# Design review of a nanobody against a DUF1428 domain-containing protein

Target, a DUF1428 domain-containing protein from Pseudomonadota: MAYIDGFLIPVRNEDRETYKAHELKWWPFFRDLGAQTLVAGWGDDVPAGKQTDFHRAVDLKDGETVVLAWMTWPDKETRDKAYKSMEERSKDDPDMAPEAMPFDGRRMVWGGFAPLIQEG

Starting nanobody (VHH): ELQLVESGGGLVQAGGSLTVSCAASGFTFSYFNMGWSRQAPGKERELVAAISYDGDTYYADTVKGRFTISRDNAKNTLYLQMNSLKPEDTAMYYCAARSGWFYSWDLSTYPYWGQGTQVTVSG

Backbone model:
Amino acid sequence: MAYIDGFLIPVRNEDRETYKAHELKWWPFFRDLGAQTLVAGWGDDVPAGKQTDFHRAVDLKDGETVVLAWMTWPDKETRDKAYKSMEERSKDDPDMAPEAMPFDGRRMVWGGFAPLIQEG
Amino acid sequence: ELQLVESGGGLVQAGGSLTVSCAASGFTFSYFNMGWSRQAPGKERELVAAISYDGDTYYADTVKGRFTISRDNAKNTLYLQMNSLKPEDTAMYYCAARSGWFYSWDLSTYPYWGQGTQVTVSG
């Protein structure tokens, strides 16, 4: 069963294509280090909740849409090595300056999940 | 080679003040989130304070109002000003760093750590 990275990302509506290009630019880096899949969904039918919801999870602002994304790995060890390689590249690569990200990284929710159920 | 070197630890009386610093090299300092963690004898390492690449700060409840984290990007140095020190603040203080792409106050996930500097608060 695959190890999972999950993301919720607030993206400005006007930056949808820039965000897509950013993800597609970096996908080969993670794929070559062992990532199996990348899926990103643009919020379309996301209901408001009484106690919480996807909008509140990322402190979504007017003019933004929530992205639900995930990346799968064969195991946690492969994933951890890949993120270490990414950290090494980020030491001095201007493409990895945090100001170059097409969204507010402070409001990105992110984490790793051990596989519980995998059907399909 | 990414390196983080803490300094400025020492013995100080309760109620006193001390500044510890962390000299960073081998990376573009302004791209990284930084933080201070501490470990007292027989206890787990705990977050003290963190500062993002662009200056946003977070403090553990146990130090809020007494400690100030800051960074000087021109000098590649992280600081922790510790005021109103208590014996409970006695610990090894560690500097940590992580890419600004990943914003988290959970320093246990940070890939880069210094060797630590000892702070001992007597009285």
């Amino acid at each position: 069963m695959a190890y999972i990275d999950g993301f919720l990302i607030p993206v400005r509506n006007e930056d949808r294509e820039t965000y897509k290009a950013h993800e597609l630019k970096w996908w080969p880096f993670f794929r070559d280090l062992g990532a199996q899949t990348l899926v990103a969904g643009w919020g379309d039918d996301v209901p408001a909740g009484k106690q919480t919801d996807f909008h509140r999870a990322v402190d979504l602002k007017d003019g933004e849409t929530v992205v639900l994304a995930w990346m799968t790995w064969p195991d946690k060890e492969t994933r951890d090595k890949a993120y270490k390689s990414m950290e090494e590249r980020s030491k001095d690569d201007p493409d990895m300056a945090p100001e170059a990200m097409p969204f507010d990284g402070r409001r990105m929710v992110w984490g790793g999940f051990a596989p519980l159920i995998q059907e399909g | 080679e990414l390196q983080l070197v803490e300094s400025g630890g020492g013995l100080v009386q309760a109620g006193g003040s001390l500044t510890v610093s962390c000299a960073a090299s081998g990376f573009t300092f302004s791209y990284f989130n930084m933080g201070w963690s501490r470990q007292a004898p027989g206890k787990e390492r705990e977050l003290v304070a963190a500062i993002s690449y662009d200056g946003d700060t977070y403090y553990a409840d146990t130090v809020k109002g007494r400690f100030t984290i800051s960074r000087d990007n021109a000098k590649n140095t992280l600081y922790l000003q510790m005021n109103s020190l208590k014996p409970e603040d006695t610990a090894m203080y560690y500097c940590a760093a992580r890419s600004g792409w990943f914003y988290s106050w959970d320093l246990s996930t940070y890939p880069y750590w210094g060797q630590g500097t000892q702070v001992t608060v007597s009285g």

The site was mostly helical. In the starting complex, the binder's W101 and F102 in CDR3 lay against a largely hydrophobic patch that included target W26, Y83, M86, M96, M101 and W110. Around it, CDR1 met target K91, CDR2 met target P98, E99 and R106, and several CDR3 residues gathered around target E87.

All structures and binding effects described here were computed, not measured. Residues are numbered sequentially along each chain, not by an antibody scheme, and all mutations were in the binder.

## 1. Y31H/T109R

The modelled interaction got stronger with Y31H in CDR1 and T109R in CDR3, and this mutant replaced the starting design as the current lead. The smaller histidine kept the tyrosine's contacts with target A97 and P98 but gave up D92 and P94. Binder position 109 made no steady contact in either form. Elsewhere, binder D56 gained a salt bridge to target R106, while binder S99 and W101 each lost a hydrogen bond. The salt bridge may have helped, but neither mutation could be credited alone.

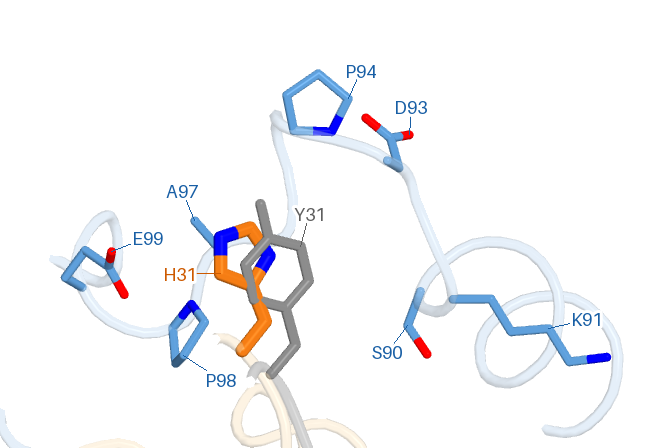
Y31H near target P94, A97 and P98, with the old side chain in gray, the new one in orange and target residues in blue. These views use one predicted model apiece and draw its polar contacts as dashes; the text counts only contacts that most of the models share.

## 2. F102L/Y103W

The CDR3 pair F102L/Y103W left predicted binding about the same and was not kept. Binder F102 had touched target M86, E87 and M96, whereas leucine lay against Y83, M86 and W110. Binder W103 kept the tyrosine's contact with target R106, lost G105 and added a backbone hydrogen bond to W110. Both replacements preserved hydrophobic character, which may explain the even trade.

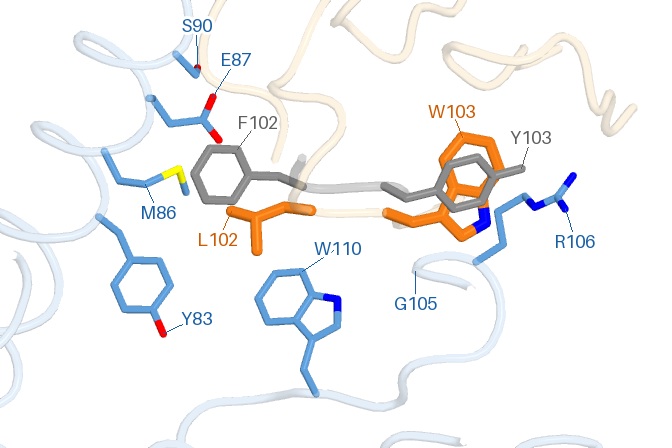
F102L and Y103W with target Y83, M86, R106 and W110.

## 3. G100F/Y103H

G100F/Y103H, also in CDR3, was predicted to destabilize the complex severely. Binder G100 had only grazed target P98, while phenylalanine reached M96, A97, P98 and M101. Binder H103 stayed on target R106 but lost G105. The added contacts did not explain the outcome. The loop may have needed glycine's small size or flexibility, or the larger ring at position 103.

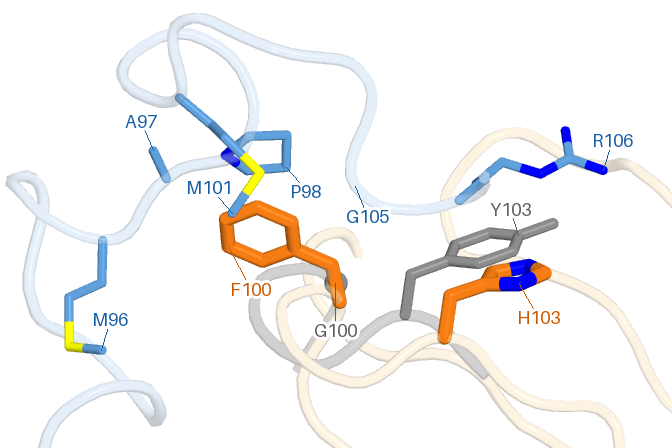
G100F and Y103H with target M96, P98, M101, G105 and R106.

## 4. T28D/Y103R

Combining T28D in CDR1 with Y103R in CDR3 made the modelled interaction much weaker. Binder T28 had shared a backbone-to-backbone hydrogen bond with target K91, which aspartate hardly reached. Binder R103 only brushed target G105, where tyrosine had rested on both G105 and R106. The nanobody shifted, and its D54 lost the salt bridge to target R106. Repulsion between the two arginines was a plausible contributor, though neither mutation was tested alone.

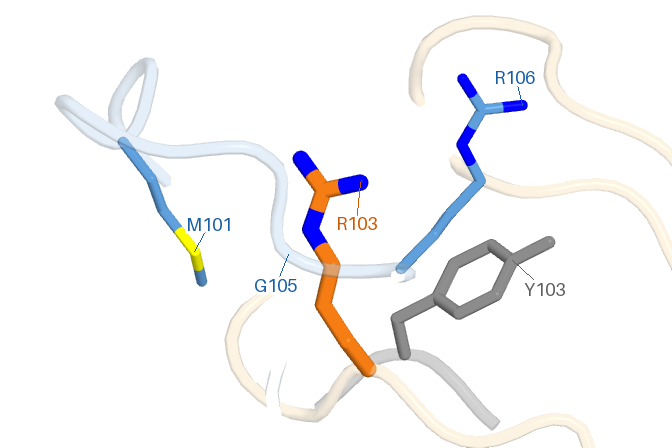
Y103R beside target M101, G105 and R106.

## 5. F32H/Y53W

F32H in CDR1 and Y53W in CDR2 were together predicted to stabilize the complex, and the mutant became the current lead. Binder H32 kept the phenylalanine's contact with target K91 but not S90. At binder position 53, the larger indole extended contact from target P98 to E99. In CDR3, S99 regained its hydrogen bond to target E87, and W101 regained both its hydrogen bond to the target M96 backbone and its contact with P98. Better coverage around target P98 may have supplied the gain.

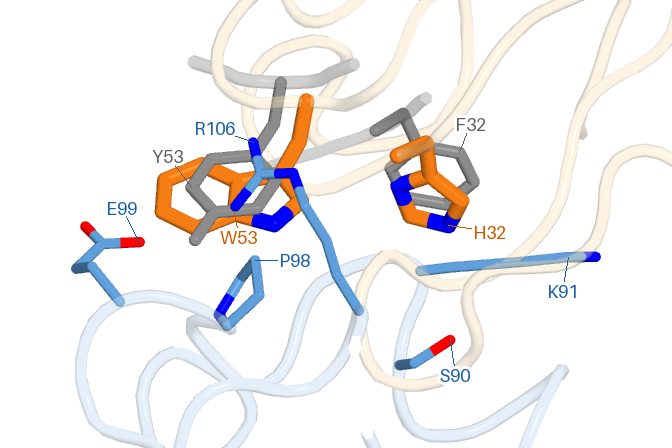
F32H and Y53W with target S90, K91, P98 and E99.

## 6. D56N

On its own, D56N in CDR2 made little difference to the modelled interaction, so aspartate stayed. Its salt bridge to target R106 gave way to a hydrogen bond and packing against the same arginine. A neutral polar group appeared sufficient here, perhaps because binder D54 already offered a negative charge.

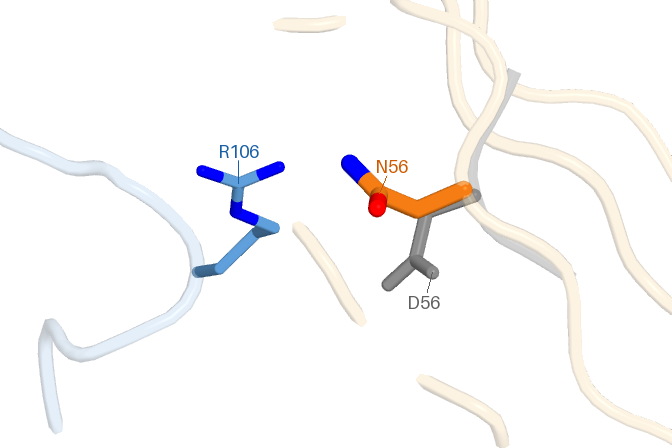
D56N next to target R106.

## 7. H31V/W53H

The modelled interaction became far weaker with H31V in CDR1 and W53H in CDR2. Both new side chains still touched target P98, but valine lost target A97 and histidine lost target E99. Binder W101 also came away from target P98. The smaller side chains probably covered this stretch less well, although their separate effects were unknown.

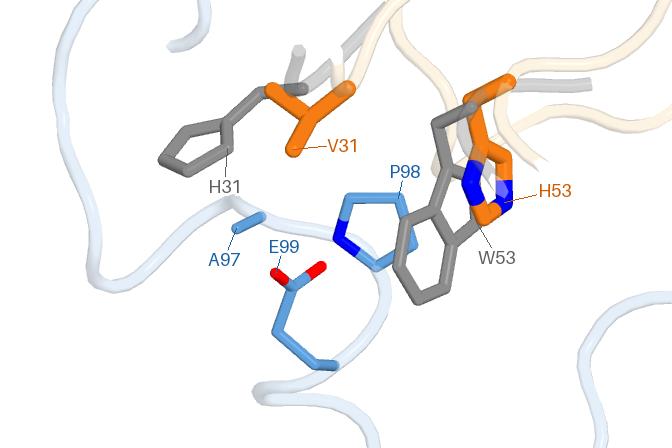
H31V and W53H with target A97, P98 and E99.

## 8. F27H/T28G

A large destabilization was predicted for the CDR1 mutant F27H/T28G. Histidine touched target K91 as phenylalanine had, but glycine lost the threonine's hydrogen bonds to the K91 backbone. Binder L2 and Y112 also lost hold of that lysine. A new hydrogen bond from binder H31 to target E99 did not compensate. Glycine's flexibility, the more polar ring, or both may have loosened the loop.

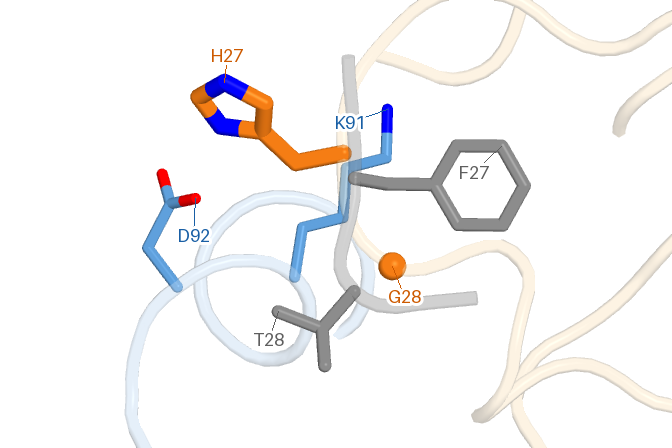
F27H and T28G near target K91 and D92.

## 9. S99K

The single CDR3 mutation S99K weakened the modelled interaction sharply. Lysine retained the serine's backbone hydrogen bond to target E87 and added bonds to the backbones of target S90 and M96. However, binder L2, W101 and F102 lost contact with target K91, H22 and M86, respectively. Fitting a long, charged side chain beside the hydrophobic patch probably cost more than the new bonds returned.

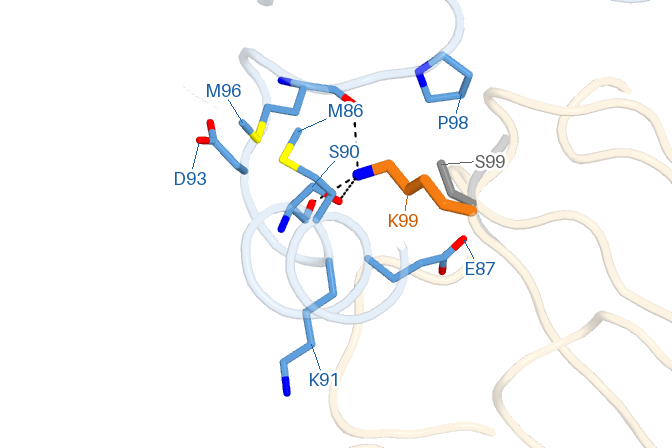
S99K among target M86, E87, S90 and M96.

## 10. F27W

Predicted stability was essentially unchanged by F27W in CDR1, and the current lead stood. Either ring lay against target K91. Binder L2 and T28 picked up contacts with target D92, and T28 bonded to the target S90 backbone, while binder W101 lost target H22. The position seemed to accept a larger aromatic without benefiting from it.

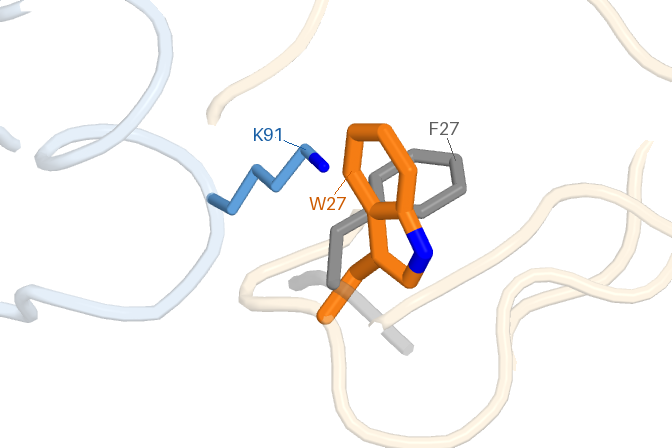
F27W against target K91.

## 11. F27L/G100L

F27L in CDR1 with G100L in CDR3 was predicted to destabilize the complex greatly. Binder L27 kept little of the phenylalanine's contact with target K91. Binder L100 pressed against target P98, which glycine had only skimmed, but binder W101 lost that proline and binder W53 lost target E99. As in mutant 3, a bulky residue at position 100 accompanied a large predicted loss. This suggested crowding, although both mutants carried a second mutation.

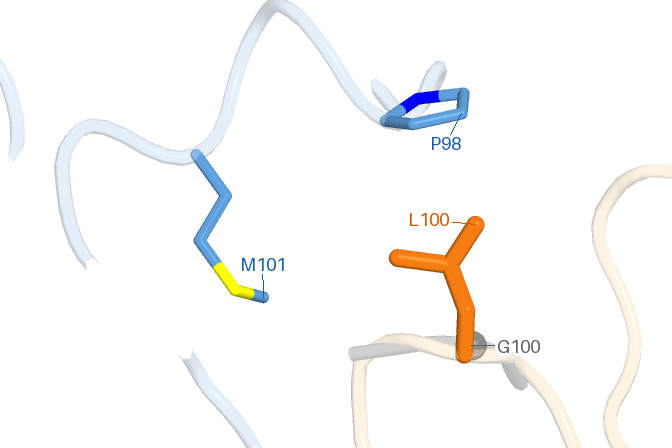
G100L near target P98 and M101.

## 12. W53P/Y103T

With W53P in CDR2 and Y103T in CDR3, the modelled interaction got much weaker. Proline kept the tryptophan's contact with target P98 but not E99. Threonine formed a hydrogen bond to the target G105 backbone but gave up the tyrosine's packing on target R106. The new bond apparently could not replace two broad aromatic surfaces, and proline may also have strained CDR2.

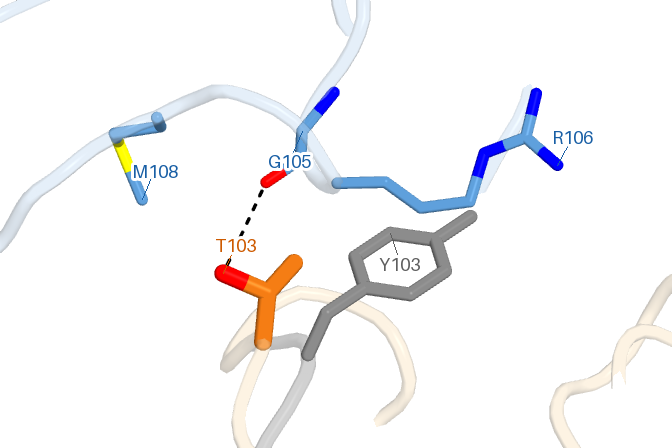
Y103T with target G105, R106 and M108.

## 13. Y112V

Y112V, at the end of CDR3, was predicted to destabilize the complex. Tyrosine had lain against target E87 and K91 and formed a hydrogen bond to E88, whereas valine made no lasting contact. With no other contacts changed, the likely cause was that valine lacked both the ring's reach and its hydroxyl.

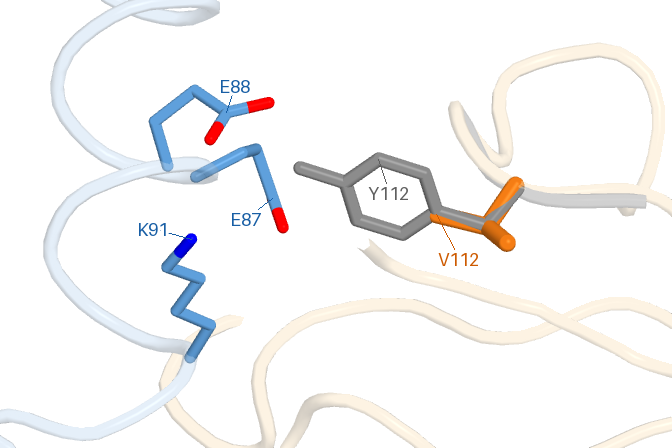
Y112V with target E87, E88 and K91.

## 14. W101V/F102I

The modelled interaction weakened with the CDR3 pair W101V/F102I. Valine retained target P98 and M101 but lost the tryptophan's contacts with H22, W26 and M96, including the hydrogen bond to the M96 backbone. Isoleucine kept the phenylalanine's contacts with target M86 and W110 but lost Y83. Hydrophobicity alone seemed insufficient, as the smaller pair covered less of the patch.

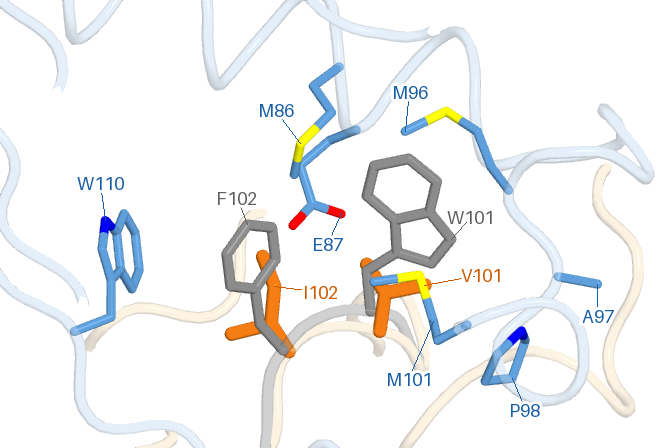
W101V and F102I with target M86, M96, P98, M101 and W110.

## 15. R98K

R98K in CDR3 strengthened the modelled interaction and was carried into the current lead. Lysine kept the arginine's salt bridge to target E87, so the contact changes lay elsewhere. Binder W101 traded target H22 for F30, binder F102 reached target F7, and binder Y103 gained a backbone hydrogen bond to target W110. Binder D56 lost its salt bridge to target R106. The slimmer cation may have let CDR3 settle further into the hydrophobic patch.

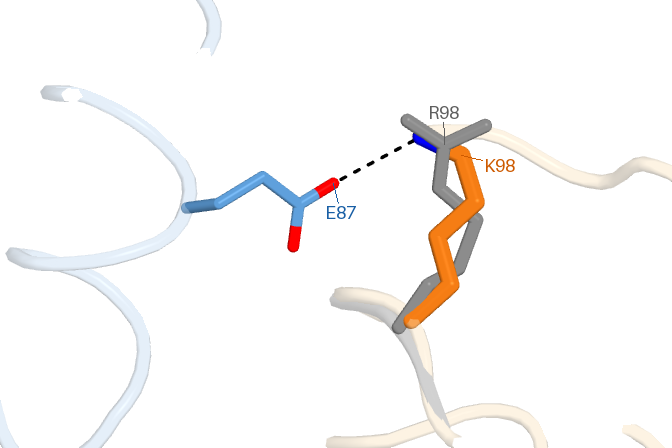
R98K opposite target E87.

## The final design

Mutant 15 was the best design overall. It carried Y31H/F32H/Y53W/R98K/T109R, and its modelled interaction was far stronger than that of the starting nanobody, with a confidently predicted interface. Of these mutations, only R98K had been tested alone, and binder H32 and R109 made no steady target contact in the final complex.

Final sequence: ELQLVESGGGLVQAGGSLTVSCAASGFTFSHHNMGWSRQAPGKERELVAAISWDGDTYYADTVKGRFTISRDNAKNTLYLQMNSLKPEDTAMYYCAAKSGWFYSWDLSRYPYWGQGTQVTVSG

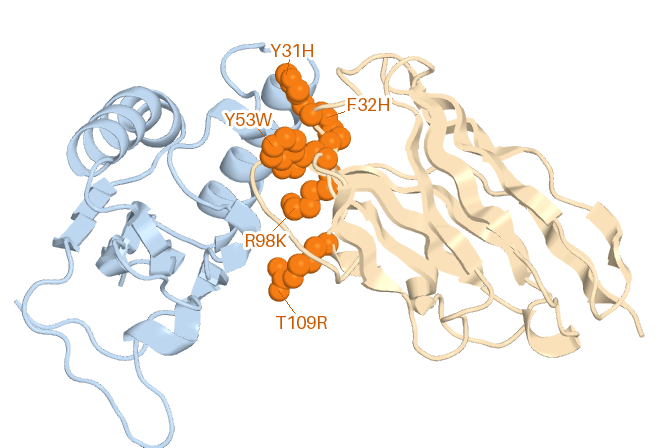
The whole final complex, with the target in pale blue, the binder in pale orange and the side chains that differ from the start as orange spheres.

## What this target wants from a binder

The predictions favored large aromatics at the center of the interface. Binder W101 covered target W26, F30, M96 and M101, and binder F102 covered target F7, Y83, M86 and W110. Leucine at binder position 102 was tolerated alongside Y103W. On the flanks, the better-predicted designs placed binder H31 and W53 over target A97 to E99, and tyrosine or tryptophan at binder position 103 against target R106. All of these preferences came from paired mutations.

At the charged edge, the predictions favored lysine over arginine at binder position 98, facing target E87, and tyrosine over valine at binder position 112. Target K91 was best served by phenylalanine or tryptophan at binder position 27, with binder T28 bonding to its backbone. Binder D54 supplied the salt bridge to target R106, while the charge on binder D56 appeared dispensable.

The predictions argued against lysine in place of the small binder S99. With less certainty, because the mutations came in pairs, they also disfavored bulk at binder G100, loss of the T28 hydrogen bonds, and small or non-aromatic side chains at positions 53 and 103. Extra contacts from a bulkier residue at position 99 or 100 never improved predicted binding, so the favored CDR3 kept two small residues just ahead of its aromatic tip.